Interviewer: Which surface of the target does this nanobody cover?

Designer: A largely hydrophobic patch on YybR, a putative HTH-type transcriptional regulator from Actinomycetes. It is built mostly from helices, with charged side chains among the leucines. The structures and outcomes we discuss are all predictions, and none rests on a binding measurement.

Interviewer: The target sequence is: MLVLAALTESDYRFNALRRRVDGVSERMLAQTLQTLERDGLIVRTVLETIPPKVEYSLTPLGREVGSRLTDLIELIEGSMPAVLEARAEHDAR

The starting nanobody is: QVQLQESGGGLVQAGGSLRLSCAASRSSSLVILTNWYRQPPGMQRELVATIWIDGVITYADSVKGRFTISRDRARNTVYLQMNSLKPEDTGVYYCNALLLNLRTGILAFYWGQGTQVTVSS

Co-folded model of the target and the binder:
Amino acid sequence: MLVLAALTESDYRFNALRRRVDGVSERMLAQTLQTLERDGLIVRTVLETIPPKVEYSLTPLGREVGSRLTDLIELIEGSMPAVLEARAEHDAR
Amino acid sequence: QVQLQESGGGLVQAGGSLRLSCAASRSSSLVILTNWYRQPPGMQRELVATIWIDGVITYADSVKGRFTISRDRARNTVYLQMNSLKPEDTGVYYCNALLLNLRTGILAFYWGQGTQVTVSS
Repeated sequence: MLVLAALTESDYRFNALRRRVDGVSERMLAQTLQTLERDGLIVRTVLETIPPKVEYSLTPLGREVGSRLTDLIELIEGSMPAVLEARAEHDAR
Repeated sequence: QVQLQESGGGLVQAGGSLRLSCAASRSSSLVILTNWYRQPPGMQRELVATIWIDGVITYADSVKGRFTISRDRARNTVYLQMNSLKPEDTGVYYCNALLLNLRTGILAFYWGQGTQVTVSS
């Protein structure tokens, strides 16, 4: 699951986003969010300062990118049974 | 690392044509979108055209009907055909692409070095 694709579902706080995105470390997620923010794909909003609460959401560009990424993911996942069947037939001896 | 390389710039008379190319180095990356920007002398960089992975294309109003963005998937190259060039089109043209690395999942923008276009009256 790509971070940007998860954000098309809803806005997320950091820890909720880490739980939604399988296999991402805290350090990797922080680096990813920094890059996405720098590139104008997401917005980081401070909701509260004590305790610190931060929410991530898509920019308009981020939403355009995110929708296309979601479409690509759905296409790939829908094709996996056919790919696995083809590989099994190829590998038969 | 991915590198983008522009080519096709040069000096041309008003009314003439140029075709710019933006070639991506070999990579396992998927091109989500490609932009052409230009930076006129003494001005800020401005968006000229965009082509998306699904084929959606947009243009700045100032170039509609004169410029055409296209893609050759076999050569991994995006083109900008510029017709009916005006002195106002003078500037450094940059390609900029949003790439998804299929091995790492990294999604980031990359910039070319730019190519000079000069349109004389």

How do they meet?

Designer: Numbering runs sequentially along each chain, with no antibody scheme. In the binder's CDR1, I32 rests against target L69. In CDR2, W52 lies across target L61, E64, V65 and R68, while D54 forms a salt bridge with R68. In CDR3, L98 meets target V65, L100 meets L2, and F109 sits against D39 and L61, with a backbone hydrogen bond to D39. Each trial makes swaps in the template, meaning the best design so far, and is compared with it.

Interviewer: What happens with D54R+L107I?

Designer: It ranks far worse, and the binder can no longer be placed reliably. D54R puts a positive charge where the aspartate paired with target R68, so repulsion is a plausible cause. Binder L107 only grazed a mostly hydrophobic group including target L4, L36, L41, V65 and L69. This trial alone cannot separate the two swaps.

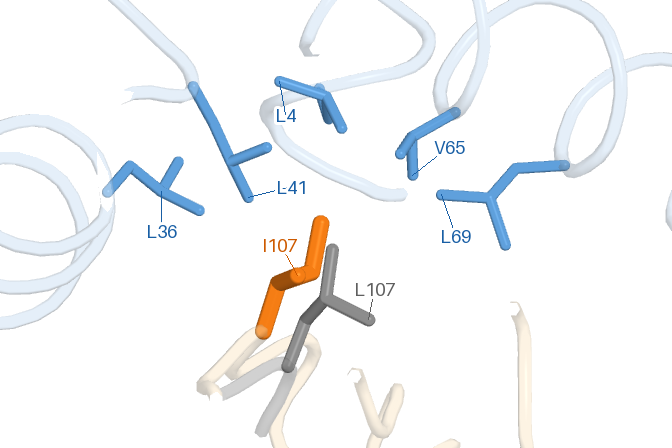
L107I laid onto the template's pose near target L4, L36, L41, V65 and L69, with the old side chain gray, the new one orange and target residues blue. The close-ups each come from a single predicted structure, whose polar contacts are dashed; the text goes by what most predictions agree on, which may be fewer bonds.

Interviewer: And F109E, in CDR3?

Designer: Predicted affinity falls sharply, with no dependable binding mode left. The ring lay against target L61 and D39. Glutamate could still offer the backbone hydrogen bond, but it removes that hydrophobic surface and brings a negative charge close to D39, and both probably hurt.

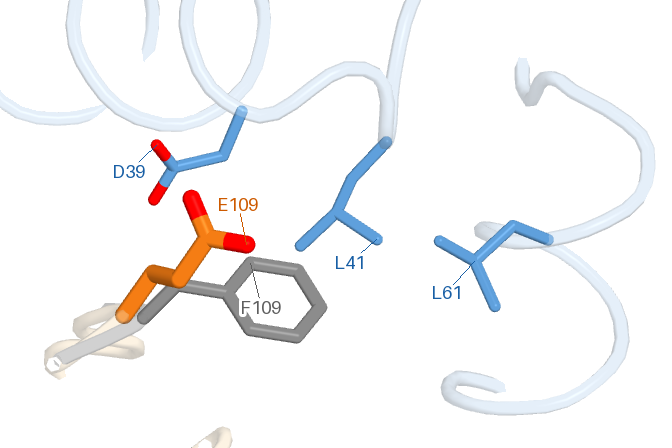
F109E overlaid on the template's pose, with target D39, L41 and L61.

Interviewer: How does I53V+L98N fare?

Designer: The ranking is about level, so the template stays. Binder I53 only brushed target R68 and L72, and valine settles against both. Meanwhile the polar N98 keeps just a trace of the leucine's contact with target V65. A gain may offset a loss, or neither may matter much.

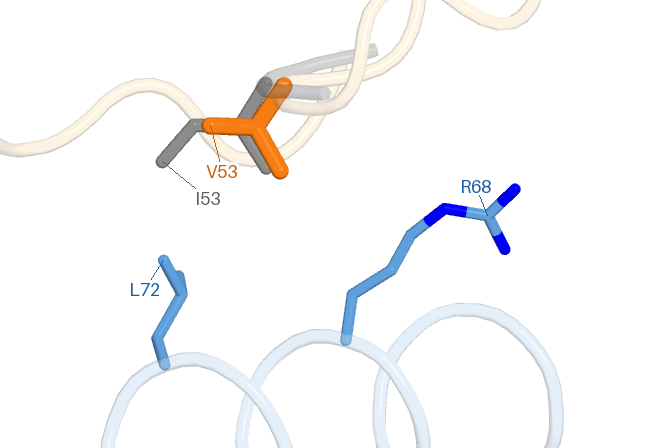
I53V beside target R68 and L72.

Interviewer: What about I53A+D54E, both in CDR2?

Designer: That pair ranks much worse. Alanine gives up the light contact with target R68 and L72, yet E54 keeps the salt bridge to R68, and binder L107 gains contact with target L69. Those changes don't readily explain so large a fall.

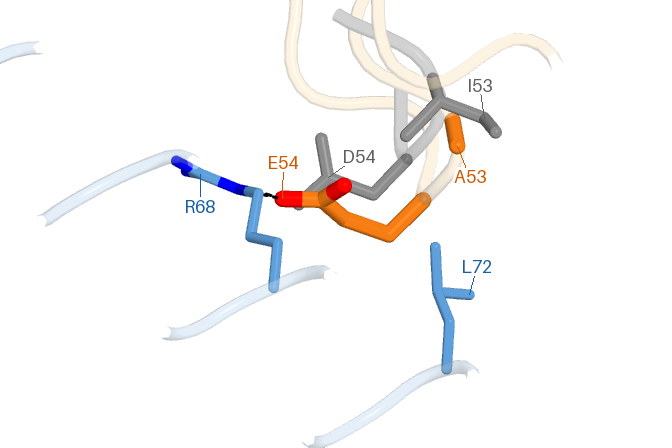
I53A and D54E with target R68 and L72.

Interviewer: What does S28I+G55D do?

Designer: Predicted affinity is essentially unchanged, and neither swap is kept. Binder positions 28, in CDR1, and 55, in CDR2, have no lasting contact with the target before or after. The added hydrophobic bulk and charge apparently have nothing to act on.

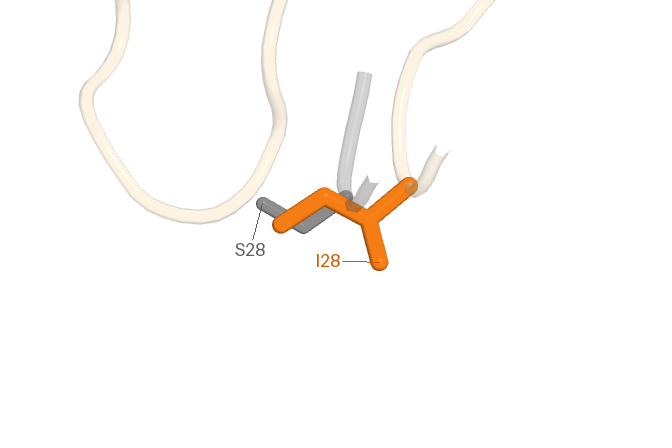
S28I, with no target residue close enough to draw.

Interviewer: And G105K, in CDR3?

Designer: Predicted affinity rises, and this becomes the template. Glycine scarcely reached target L2, in the loop at the start of the chain, whereas lysine lies against it. Binder L98 also picks up target L41. No new salt bridge appears, so the lysine's hydrocarbon stem may be the useful part.

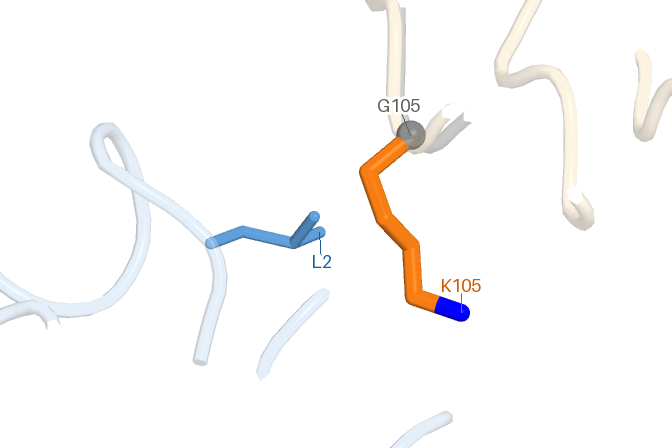
G105K next to target L2.

Interviewer: Where does L98Q+F109L land?

Designer: Far below the template in the ranking, with the binder's position uncertain. Glutamine puts a polar group where L98 met target L41 and V65, and leucine replaces the flat ring against D39 and L61. Since the earlier pair containing L98N was tolerated, I suspect the lost ring, though neither swap is isolated.

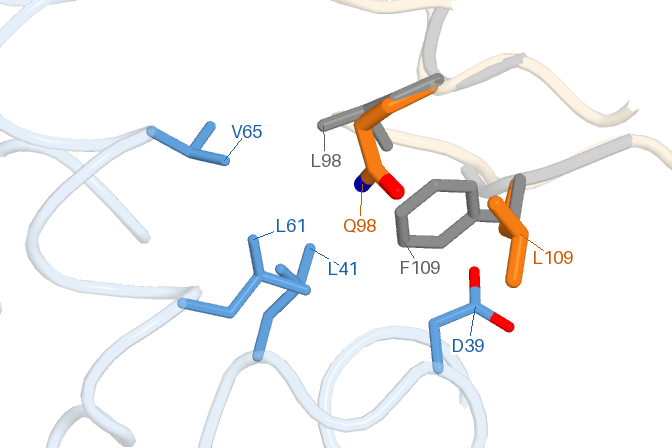
L98Q and F109L superimposed on the template's pose, with target D39, L41, L61 and V65.

Interviewer: What about the neighbouring swap, L99F?

Designer: It ranks far worse, and no convincing complex emerges. Binder L99 had no stable contact with the target, so contacts don't explain this. Perhaps the leucine supports the shape of CDR3 and a bulkier ring disturbs it.

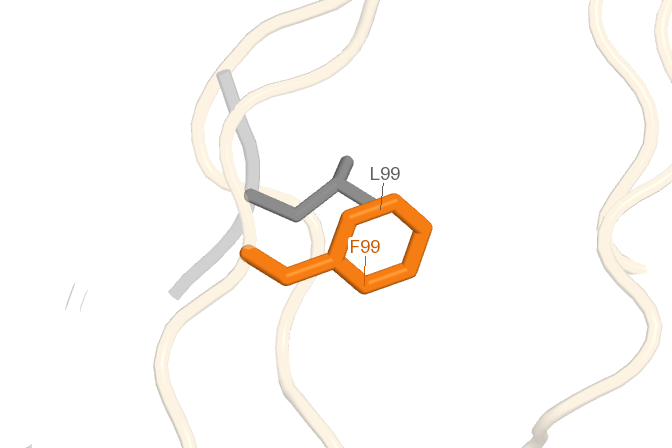
L99F, with no target residue within drawing range.

Interviewer: How does L30I+A108Q compare?

Designer: It ranks better, and both swaps go into the template. Binder position 30, in CDR1, skims target L72 before and after, and position 108, in CDR3, stays in faint contact with T35 and D39. Glutamine seems a reasonable neighbour for those polar residues, but the contacts show no clear cause, and neither swap can take the credit.

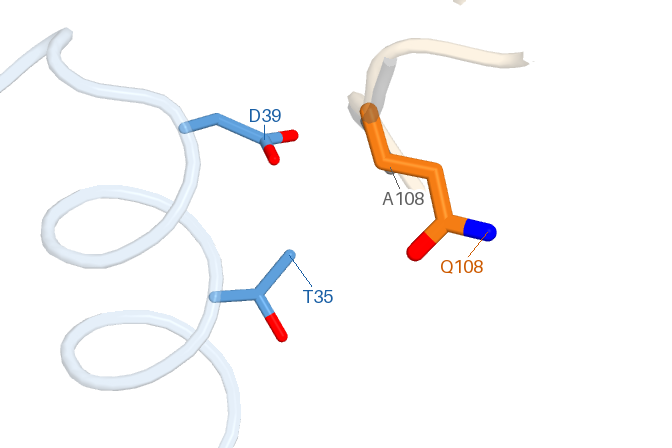
A108Q near target T35 and D39.

Interviewer: What comes of L107K?

Designer: A steep fall in predicted affinity, and the binder has no trustworthy placement. In the current template, L107 rests on target L4, with other hydrophobic side chains around it. Lysine would probably have to bury its charge there without a partner, which is costly.

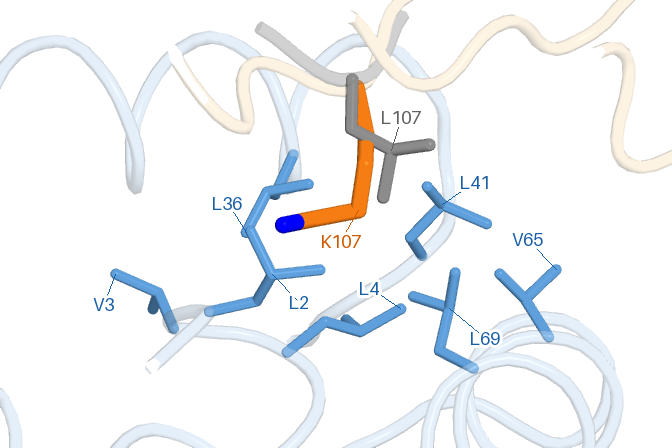
L107K laid onto the template's pose among target L2, L4, L36, L41, V65 and L69.

Interviewer: And D54E+L100Y?

Designer: This ranks much worse, with the arrangement of the complex unresolved. Glutamate lengthens the side chain paired with target R68, and tyrosine puts a large ring where leucine met target L2. Both trials containing D54E fare badly, which hints that length matters as well as charge, but each includes another swap.

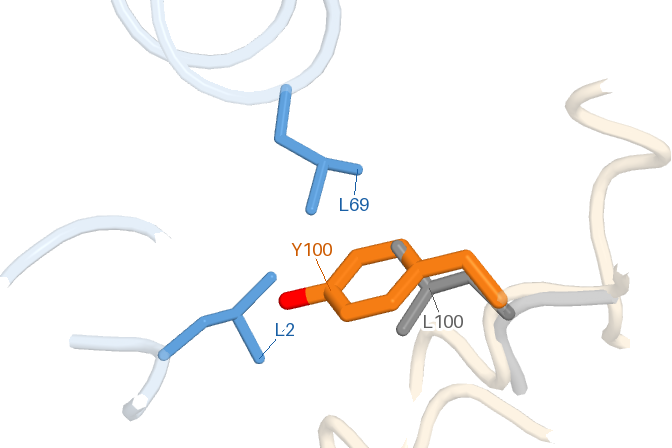
L100Y overlaid on the template's pose, with target L2 and L69.

Interviewer: What is the result for I30F+T104L?

Designer: Predicted affinity rises, so the template takes on both. Where isoleucine only skimmed target L72, phenylalanine lies against L72 and I76, covering more of that helix's hydrophobic face. Binder position 104, in CDR3, makes no sustained contact either way. The ring is the likelier contributor, although it isn't tried alone.

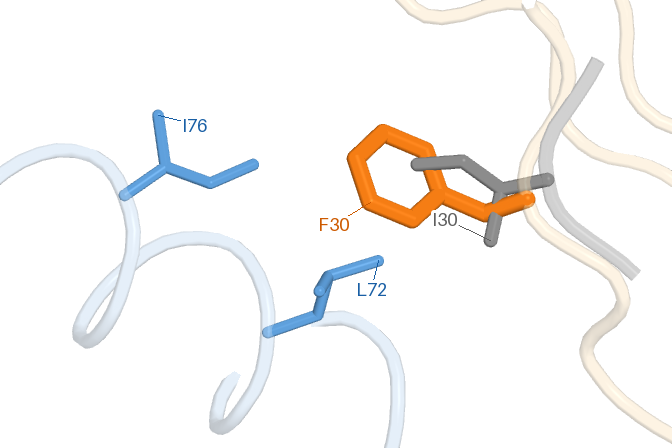
I30F with target L72 and I76.

Interviewer: What does L107I do by itself?

Designer: It ranks about the same and isn't adopted. The side chain trades target L4 for L69, and binder L98 loses target L41. This site seems to accept either hydrophobic shape. That also points to D54R as the trouble in the first trial, although the template has changed since.

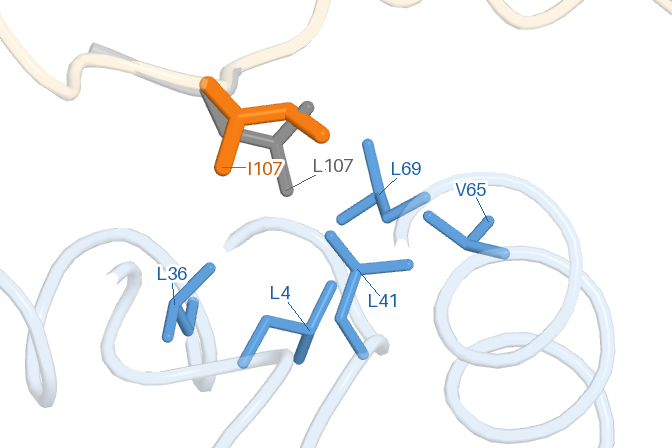
L107I among target L4, L36, L41, V65 and L69.

Interviewer: And I32F+L102I?

Designer: Predicted affinity falls. Binder I32 met target L69, and phenylalanine spreads onto R68 and L72 too. In CDR3, position 102 loses its slight touch on target L2 and keeps that on I76. The ring may crowd a region already served by binder F30 and W52, or L102I may be responsible. Either way, wider contact doesn't ensure a better ranking.

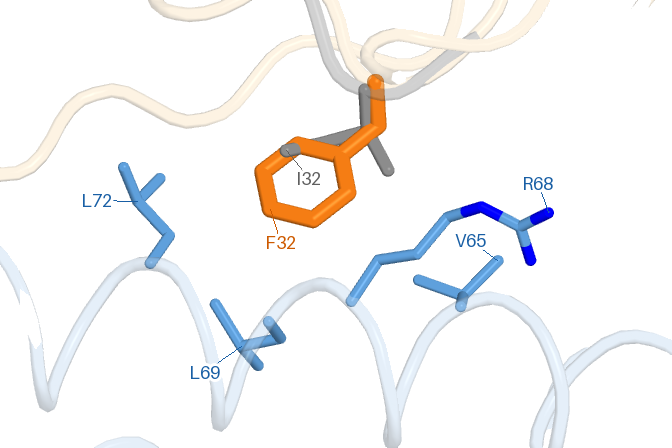
I32F beside target V65, R68, L69 and L72.

Interviewer: How does K105W turn out?

Designer: It ranks far worse. Tryptophan keeps target L2 and adds I73, but contacts shift across CDR3. Binder L98 loses target L41, L100 loses L2, L107 moves from L4 to L69, and L102 settles against I76. I infer that the bulky ring displaces neighbours that the slender lysine leaves in place.

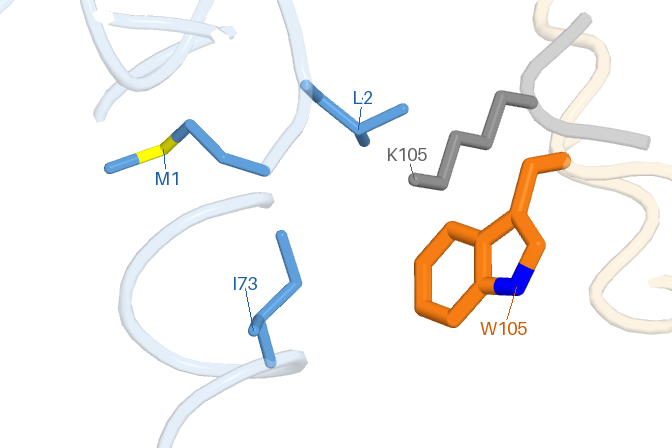
K105W with target M1, L2 and I73.

Interviewer: What about W52F, in CDR2?

Designer: Predicted affinity falls a long way, and the binder finds no secure position. Tryptophan spanned target L61, E64, V65 and R68. Phenylalanine is still aromatic, but it is probably too small to cover that stretch of helix.

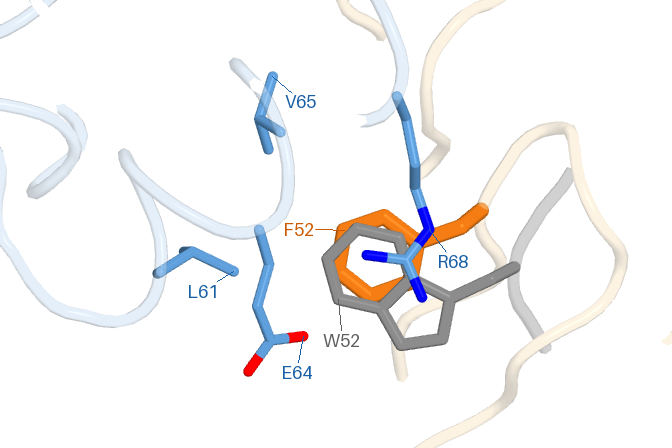
W52F with target L61, E64, V65 and R68.

Interviewer: And L100V+F109Q?

Designer: The pair ranks much worse, again without a credible complex. Valine shortens the side chain that reached target L2, and glutamine replaces the ring against D39 and L61. Either could matter, though every trial that replaces F109 has fared badly.

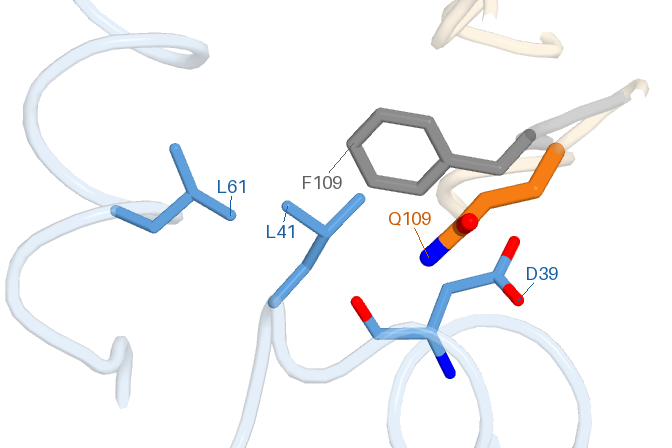
F109Q superimposed on the template's pose, with target D39, L41 and L61.

Interviewer: Which design comes out best overall?

Designer: The one carrying L30F+T104L+G105K+A108Q, with position 30 changed by way of isoleucine. It ranks far better than the start, and its interface is predicted with confidence. Its sequence is: QVQLQESGGGLVQAGGSLRLSCAASRSSSFVILTNWYRQPPGMQRELVATIWIDGVITYADSVKGRFTISRDRARNTVYLQMNSLKPEDTGVYYCNALLLNLRLKILQFYWGQGTQVTVSS

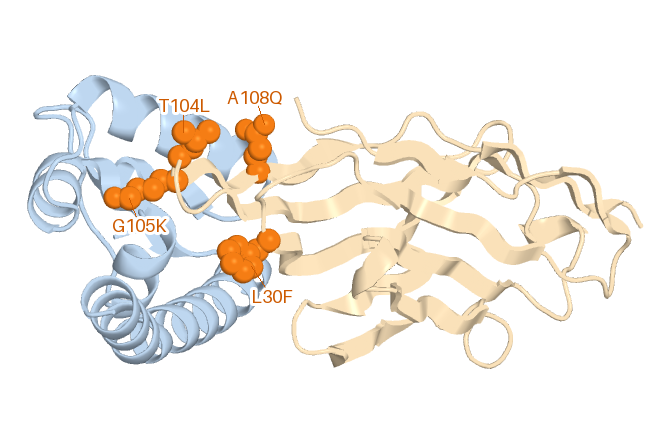
The whole final complex, with the target pale blue, the binder pale orange and side chains that differ from the start as orange spheres.

Interviewer: So what does this target want from a binder?

Designer: The predictions favor broad hydrophobic cover of the helix running from target L61 to I76. That means tryptophan at binder position 52, a moderately sized side chain such as I32 against L69, and probably a ring at 30 to reach L72 and I76. Beside them, they favor aspartate at 54, paired with target R68.

In CDR3, they favor phenylalanine at 109 against target D39 and L61, and leucine or isoleucine at 107. Target L2 suits binder L100 together with a long, slim side chain such as K105. Binder L98 covers target L41 and V65, though it may be more forgiving.

They argue against shrinking W52, replacing F109, putting lysine at 107, or forcing large rings into 99 or 105. Changes at 54 and 100 also look risky, although those appear only in paired swaps.